Client: The target is peptide deformylase from Heliobacterium modesticaldum: MAVYEILKMGDPVLREKAKPVTRFNSNLGRLIDDMFDTMAAARGVGLAAPQIGIGKRVCVVEVGKRRFELVNPEIIEAEGEQCDAEGCLSIPDYTGRVKRFQRVRVKAQDRKGETFIAEGTDLLAVAFQHEIDHLDGILFVDRVENDNPEE

The starting design is a 79-residue minibinder: GLRELLRRILREGLSPEEARREIRAYMAEEGISIQKARQRVQVFFFNNPDFLEGVSSEEAERFFDAMEEAFERLLRESQ

The predicted pose of the binder on its target:
């Protein structure tokens, strides 16, 4: 398949709210395959369609050998907390600590439009939350924990 | 530009081979790789849903199949 160019922070499309997918045709499946290839080539654990210039609510996640295609995803349950370093393919050479829920449940559709629920903990939960933020124009730098004491 | 290229492929029912030639000409005119051309095409389709307005699911699938075959051939040629 194809490997796409990944847009960098500063590009206005990364700050726009993505629109729902309403057509589940073969071309959506081809986009998803290209997104997995693009993510893998960049050695990422997640990729959201706005990062490749597409204003649609689609993201892909791969942690370990678990691969998820998430179309029109919605976090329906979230609990606990964790705080670890995150990076982003759209913000190269920068990491920051981000507070996230430790466990999330995500309701989404696959490329055929079939609804499913996926549960993630630890890194997978971080990836789900990080990628869904992209669909709302939120970058992880907006949430970076500051080591400064409360004043 | 790109909208007119894709409209011709759709409306004239170009074969995969005809579509491949048109895409190659577009790539040469724009000075871009096949990877970049594929990305531009997908960005266009997903960001411009009006393009397929009035096109049946069957016509759209034939069009997407022809485009995919054209791209697969061009990708092989680039390797």

Where does it sit?

Consultant: Binder helices 3 and 4 meet the target's N-terminal stretch, Met1 to Glu5, its helix from Ser26 to Asp34, and its segment from Ile52 to Lys56. Every structure and binding effect here comes from computation, not experiment. Each round modifies the template, meaning the best design so far.

Client: In helix 4, Glu68 rests against target Arg30 and Leu75 grazes target Met1. How would you classify the effect of E68H with L75F?

Consultant: Predicted binding increases, and this becomes the template. His68 stays against target Arg30, while Phe75 covers target Met1 and Ala2. Fuller packing at the target's N-terminus may help, but neither substitution is isolated.

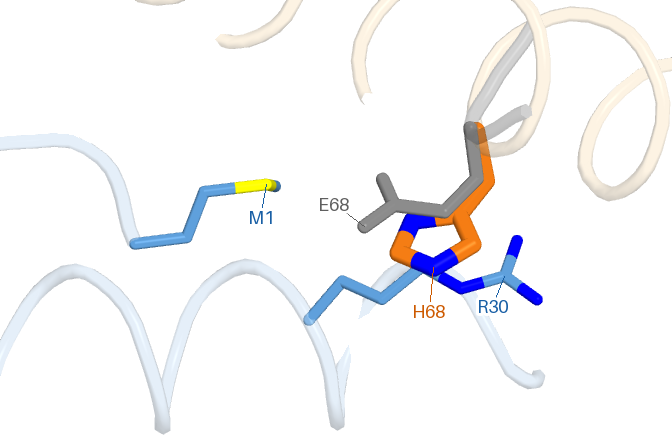
E68H near target Met1 and Arg30, with the old side chain gray, the new one orange and target residues blue. Throughout, dashed lines are the polar contacts of just the one model drawn; a bond that most other predictions lack is treated as absent in the text.

Client: His68 now lies against target Arg30. Does H68Y lose affinity?

Consultant: Yes, predicted affinity is lost. Tyr68 keeps that contact, but binder Gln35 and Arg38 lose some of theirs near the target's N-terminus. The larger ring may nudge the binder aside.

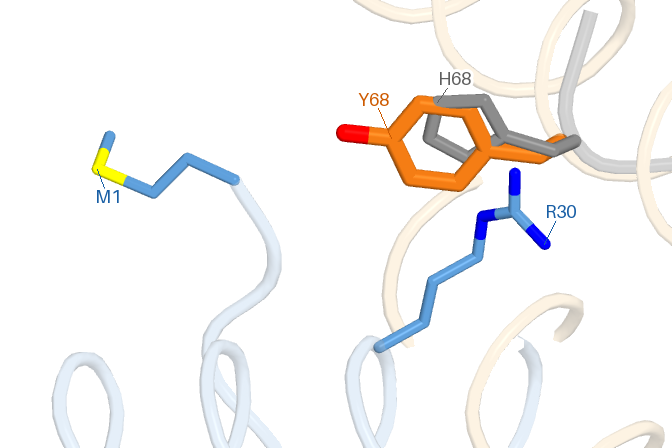
H68Y with target Met1 and Arg30.

Client: In helix 3, Gln42 touches target Tyr4 and hydrogen-bonds to Asn27, while Phe46 nestles among target Asn27, Leu28, Leu31, Ile54 and Lys56. Is Q42G with F46W a gain, a loss or neutral?

Consultant: A large predicted loss, with no reliable placement. Glycine can weaken a helix, and tryptophan may overfill that largely hydrophobic patch.

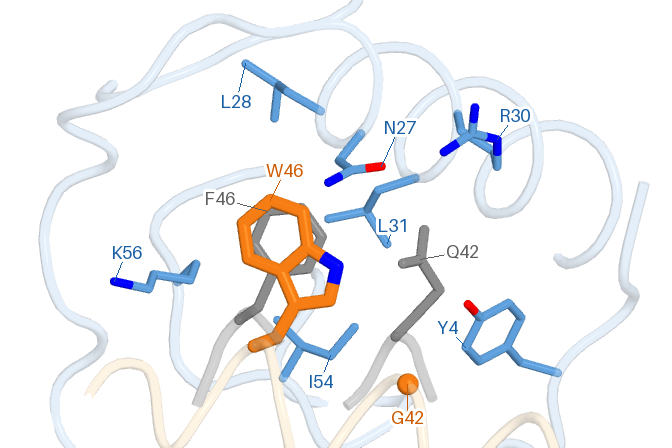
Q42G and F46W with target Tyr4, Asn27, Leu31 and Ile54.

Client: Glu61 hydrogen-bonds to target Ser26, and Phe64 contacts target Asn25, Asn27 and Arg30. Tell me what E61N with F64E does to affinity.

Consultant: It leaves modelled affinity about unchanged, so the template stays. Both new residues hydrogen-bond to target Asn25, and Glu64 forms a salt bridge with target Arg23. This polar edge seems to accept alternative partners.

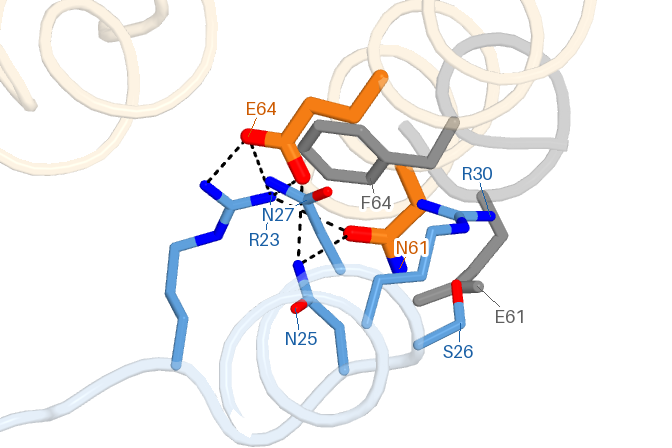
E61N and F64E with target Arg23, Asn25, Ser26 and Asn27.

Client: Gln39 lies against target Tyr4 and Glu5 and hydrogen-bonds to the target backbone at Glu5 and Ile52. Gln42 bonds to target Asn27. Would Q39K with Q42F improve, impair or maintain binding?

Consultant: It is expected to impair binding severely, and no trustworthy pose emerges. Neither replacement can both donate and accept hydrogen bonds through its side chain as glutamine does, which may matter here.

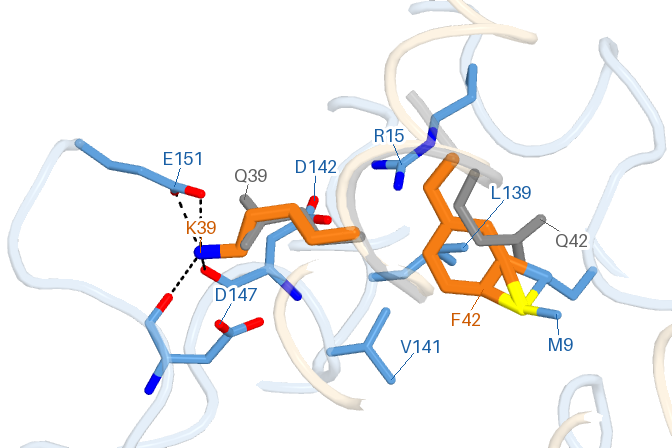
Q39K and Q42F, the old binder overlaid on the new pose, near target Met9, Arg15 and Asp142.

Client: Phe75 covers target Met1 and Ala2. Is binding increased, decreased or unchanged by F75W?

Consultant: About unchanged in the prediction, and it is not kept. Trp75 only brushes target Met1, so close packing by this ring appears dispensable.

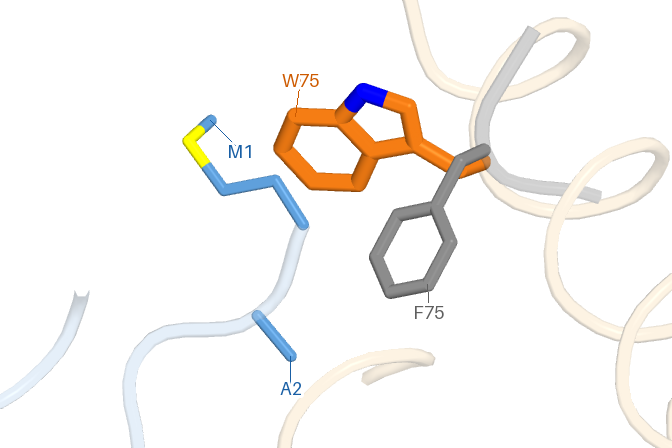
F75W with target Met1 and Ala2.

Client: Gln35 touches target Ala2 and hydrogen-bonds to the backbone of target Val3. Does Q35N cost affinity?

Consultant: No, predicted affinity is preserved, though the template stays. The shorter amide still reaches the target's Val3 backbone, which probably suffices.

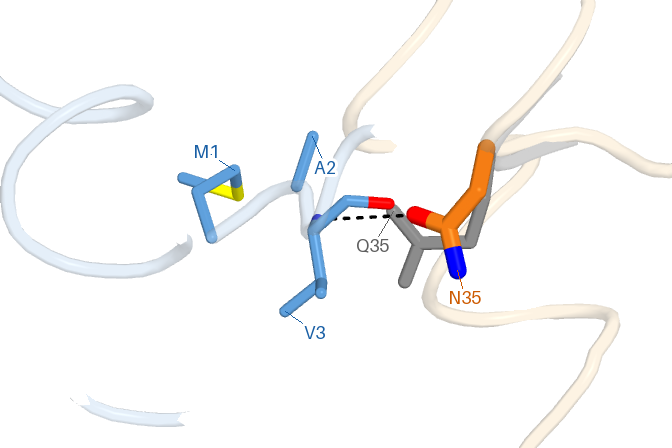
Q35N with target Met1, Ala2 and Val3.

Client: Phe64 rests on target Asn25 and Asn27, and its backbone bonds to target Arg30. How would you label F64Y together with Q35N?

Consultant: Neutral, as modelled, and not adopted. Asn35 again bonds to target Val3. Tyr64 loses the backbone bond but keeps the packing, suggesting that either ring fits.

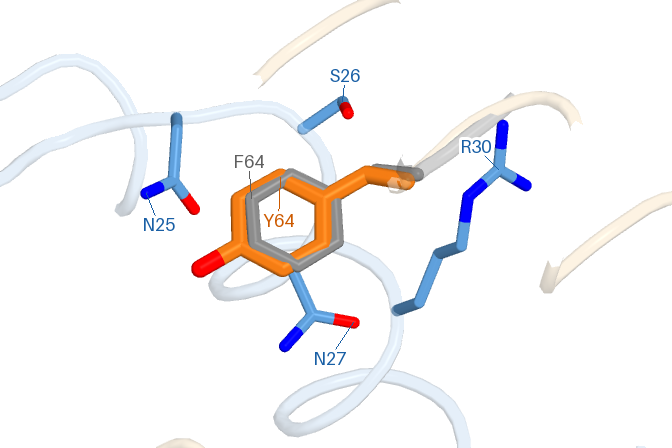
F64Y with target Asn25, Ser26, Asn27 and Arg30.

Client: Arg38 lies across target Ala2 and Tyr4 and pairs with target Asp34. Glu53, in a binder loop, skims target Arg23. What do R38A and E53D do to affinity?

Consultant: They lower predicted affinity. Asp53 gains a salt bridge to target Arg23, but Ala38 gives up the one to target Asp34 and most of the packing. That loss probably outweighs the gain, though the effects are not separated.

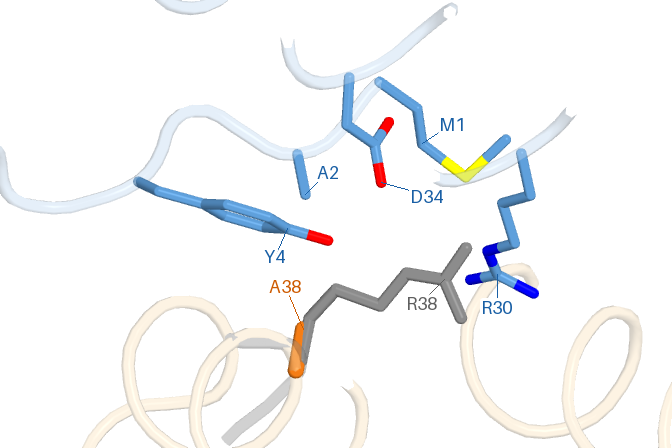
R38A with target Ala2, Tyr4 and Asp34.

Client: Gln39 bonds to the target backbone, and Phe46 fills the patch around target Leu31. What is your estimate for Q39E with F46S?

Consultant: Binding is predicted to be badly impaired, with no dependable arrangement. Serine would leave the patch uncovered, and charged glutamate cannot donate a hydrogen bond to a backbone carbonyl.

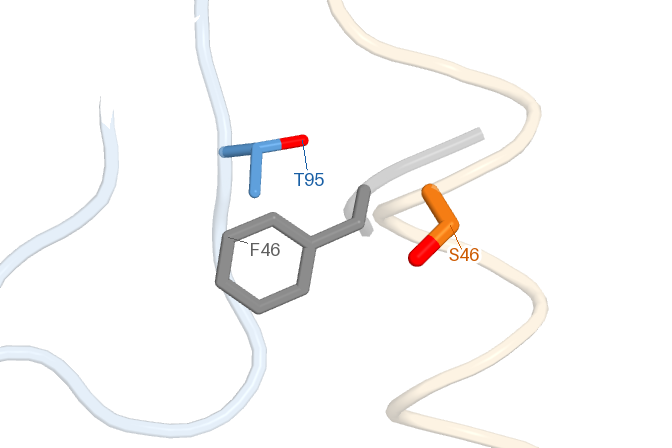
F46S, the old binder overlaid on the new pose, near target Thr95.

Client: Val43 sits against target Gly53 and Ile54, and Glu61 bonds to target Ser26. How do you classify V43S with E61Y?

Consultant: Computed binding is greatly decreased, and the placement is uncertain. Serine may remove useful hydrophobic contact, or tyrosine may be too bulky where asparagine was tolerated.

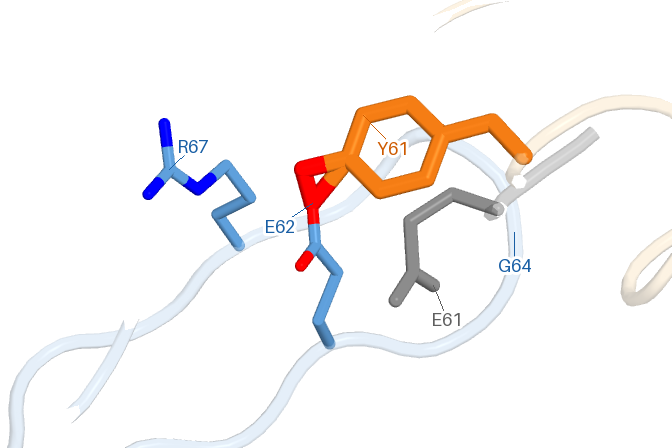
E61Y, the old binder overlaid on the new pose, near target Glu62, Gly64 and Arg67.

Client: Gln42 contacts target Tyr4 and Asn27, and Glu72 leans on target Met1. Does Q42V with E72V lose affinity?

Consultant: Yes, much of the predicted affinity goes, and the binder shifts. Val42 still touches target Tyr4 but lacks the bond to Asn27, while Val72 has no lasting contact. The missing hydrogen bond is one plausible cause.

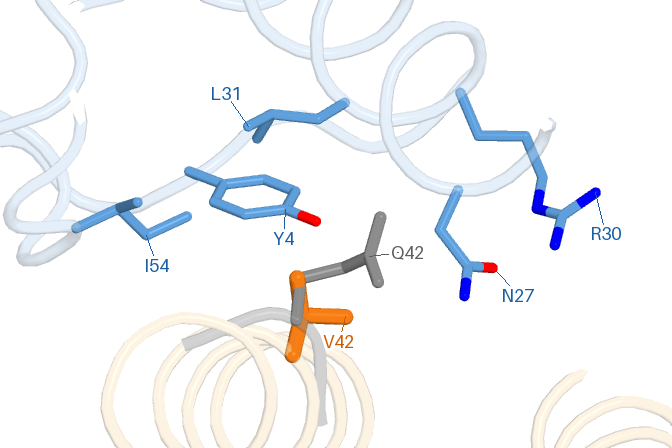
Q42V with target Tyr4, Asn27 and Leu31.

Client: Gln39 bonds to target Glu5 and Ile52, and Val43 meets target Gly53 and Ile54. Gain, loss or neutral for Q39H with V43L?

Consultant: A heavy predicted loss, without a convincing pose. Histidine may miss glutamine's bonding geometry, or leucine may crowd the target loop.

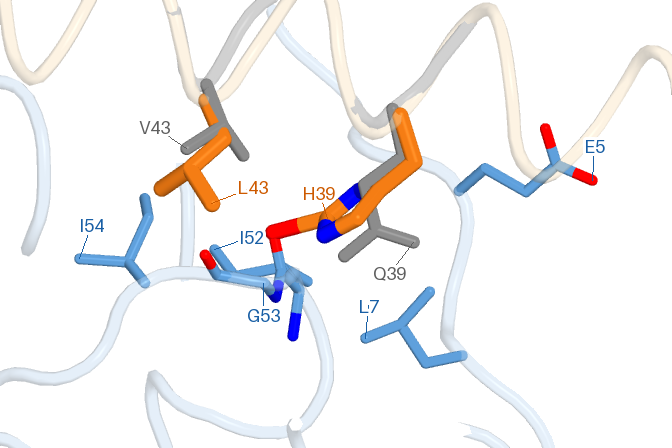
Q39H and V43L, the old binder overlaid on the new pose, with target Glu5, Ile52, Gly53 and Ile54.

Client: Gln39 has those same backbone bonds, and Phe64 rests on target Asn25 and Asn27. Tell me what Q39L with F64Q does.

Consultant: It sharply lowers expected affinity, leaving the complex poorly defined. Position 64 has tolerated other residues, so suspicion falls on Leu39, whose side chain cannot hydrogen-bond.

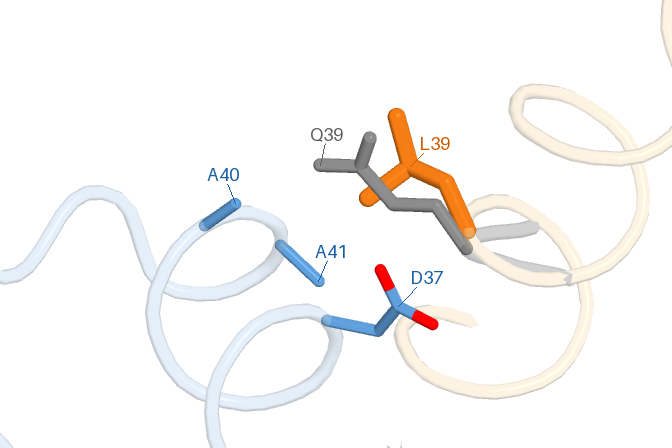
Q39L, the old binder overlaid on the new pose, near target Asp37, Ala40 and Ala41.

Client: Gln35 contacts target Ala2 and Val3, and Glu72 touches target Met1. Would Q35N with E72M improve, impair or maintain binding?

Consultant: It is predicted to improve binding slightly, and both substitutions enter the template. Asn35 keeps the bond to target Val3, while Met72 only grazes target Met1. Q35N alone was neutral, which points to methionine or the combination, but the contacts do not explain the gain.

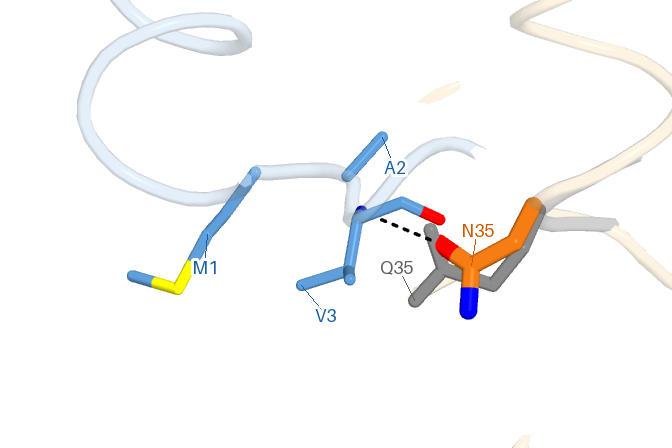
Q35N beside target Met1, Ala2 and Val3.

Client: Val43 meets target Gly53 and Ile54. How would you classify V43I?

Consultant: Modelled binding is essentially unchanged, so valine stays. Ile43 touches target Gly53, and its similar branched, hydrophobic shape probably explains the tolerance.

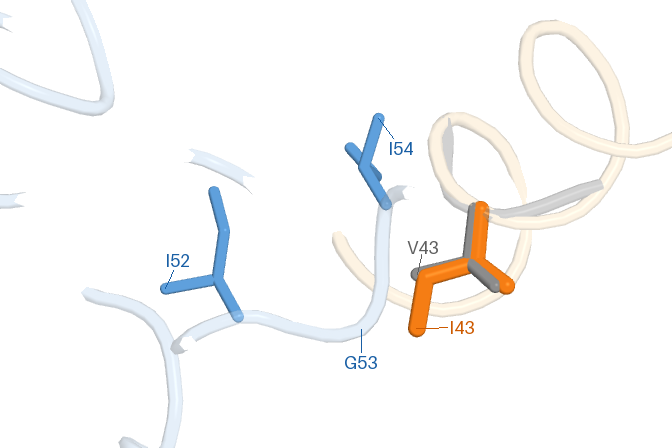
V43I with target Ile52, Gly53 and Ile54.

Client: Leu52, in a binder loop, just reaches target Arg23. Does L52F lose affinity?

Consultant: No, it gains a little predicted affinity and joins the template. Phe52 makes no persistent target contact, so the interface offers no clear reason.

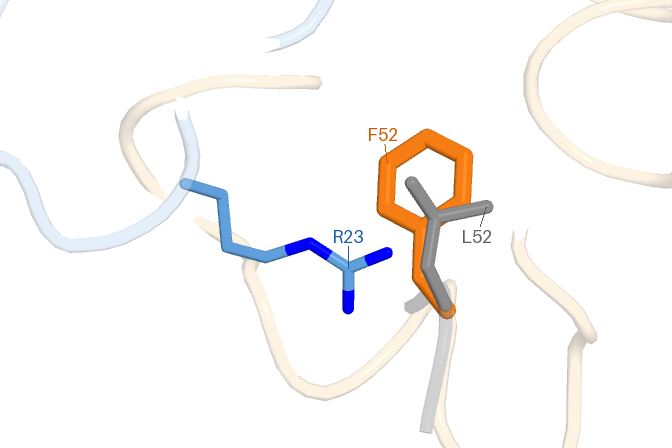
L52F with target Arg23.

Client: Loop residue Ser15 has no regular target partner, and Val43 still meets target Gly53 and Ile54. What label fits S15T with V43I?

Consultant: Neutral by prediction, and neither is kept. Thr15 also lacks a partner, while Ile43 retains both of valine's, again suggesting room for isoleucine.

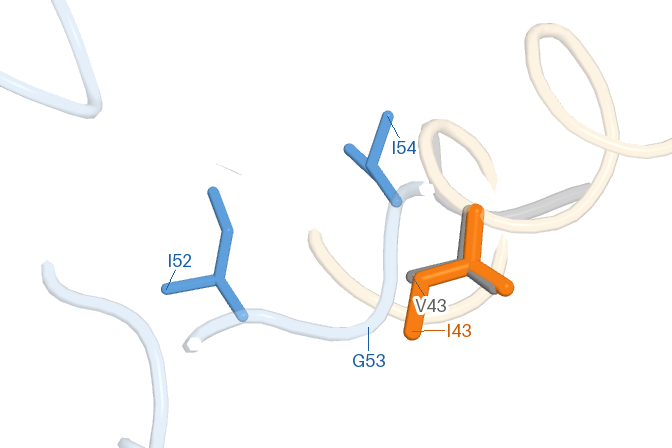
V43I beside target Ile52, Gly53 and Ile54.

Client: Asp65 in helix 4 forms a salt bridge with target Arg30. What is your estimate for D65Y?

Consultant: Predicted binding is severely impaired, with no credible placement. This substitution acts alone, and lost charge pairing, added bulk or both could explain it.

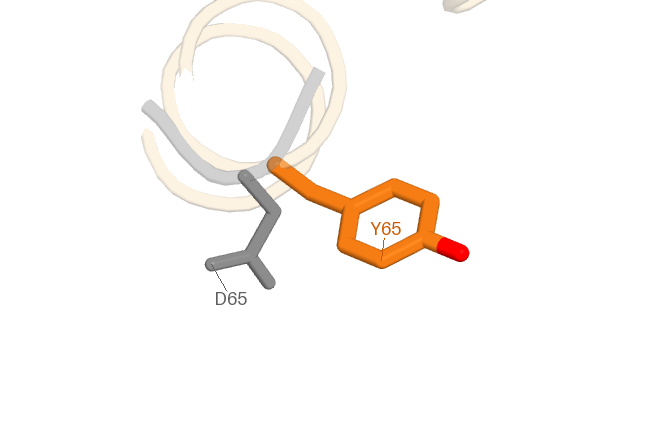
D65Y, the old binder overlaid on the new pose, with no target residue close enough to draw.

Client: Which design is best overall?

Consultant: The one carrying Q35N, L52F, E68H, E72M and L75F: GLRELLRRILREGLSPEEARREIRAYMAEEGISINKARQRVQVFFFNNPDFFEGVSSEEAERFFDAMHEAFMRLFRESQ

It is predicted to bind far better than the start, with a confidently modelled interface.

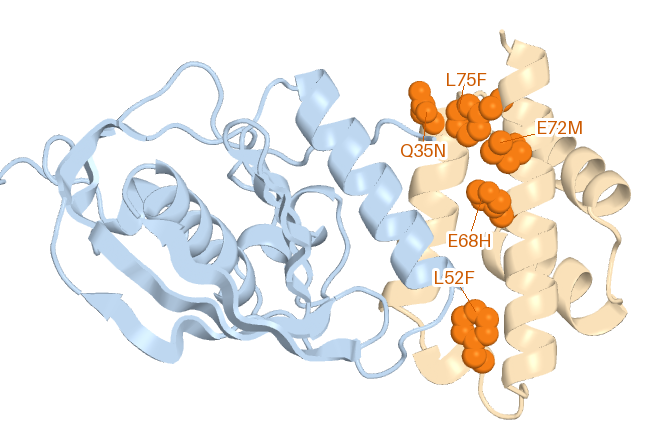
The final complex, with the target pale blue, the binder pale orange and side chains that differ from the start as orange spheres.

Client: What does this target want from a binder?

Consultant: The predictions favor a helix 3 that combines amides with hydrophobic packing. Gln39 and Asn47 bond to the target backbone, and Gln42 to target Asn27. Phe46 covers target Leu28, Leu31 and Ile54, with valine or isoleucine at binder position 43. Around them, binder Lys36, Arg38 and Asp65 pair with target Glu5, Asp34 and Arg30, respectively. On helix 4, histidine is favored over tyrosine at 68, and Met72 and Phe75 both lie against target Met1 in the final model.

Binder positions 35, 64 and 75 allow some variety. The predictions argue against tyrosine at 65 and against replacing Arg38, Gln39, Gln42 or Phe46, although the evidence for those four comes only from paired substitutions.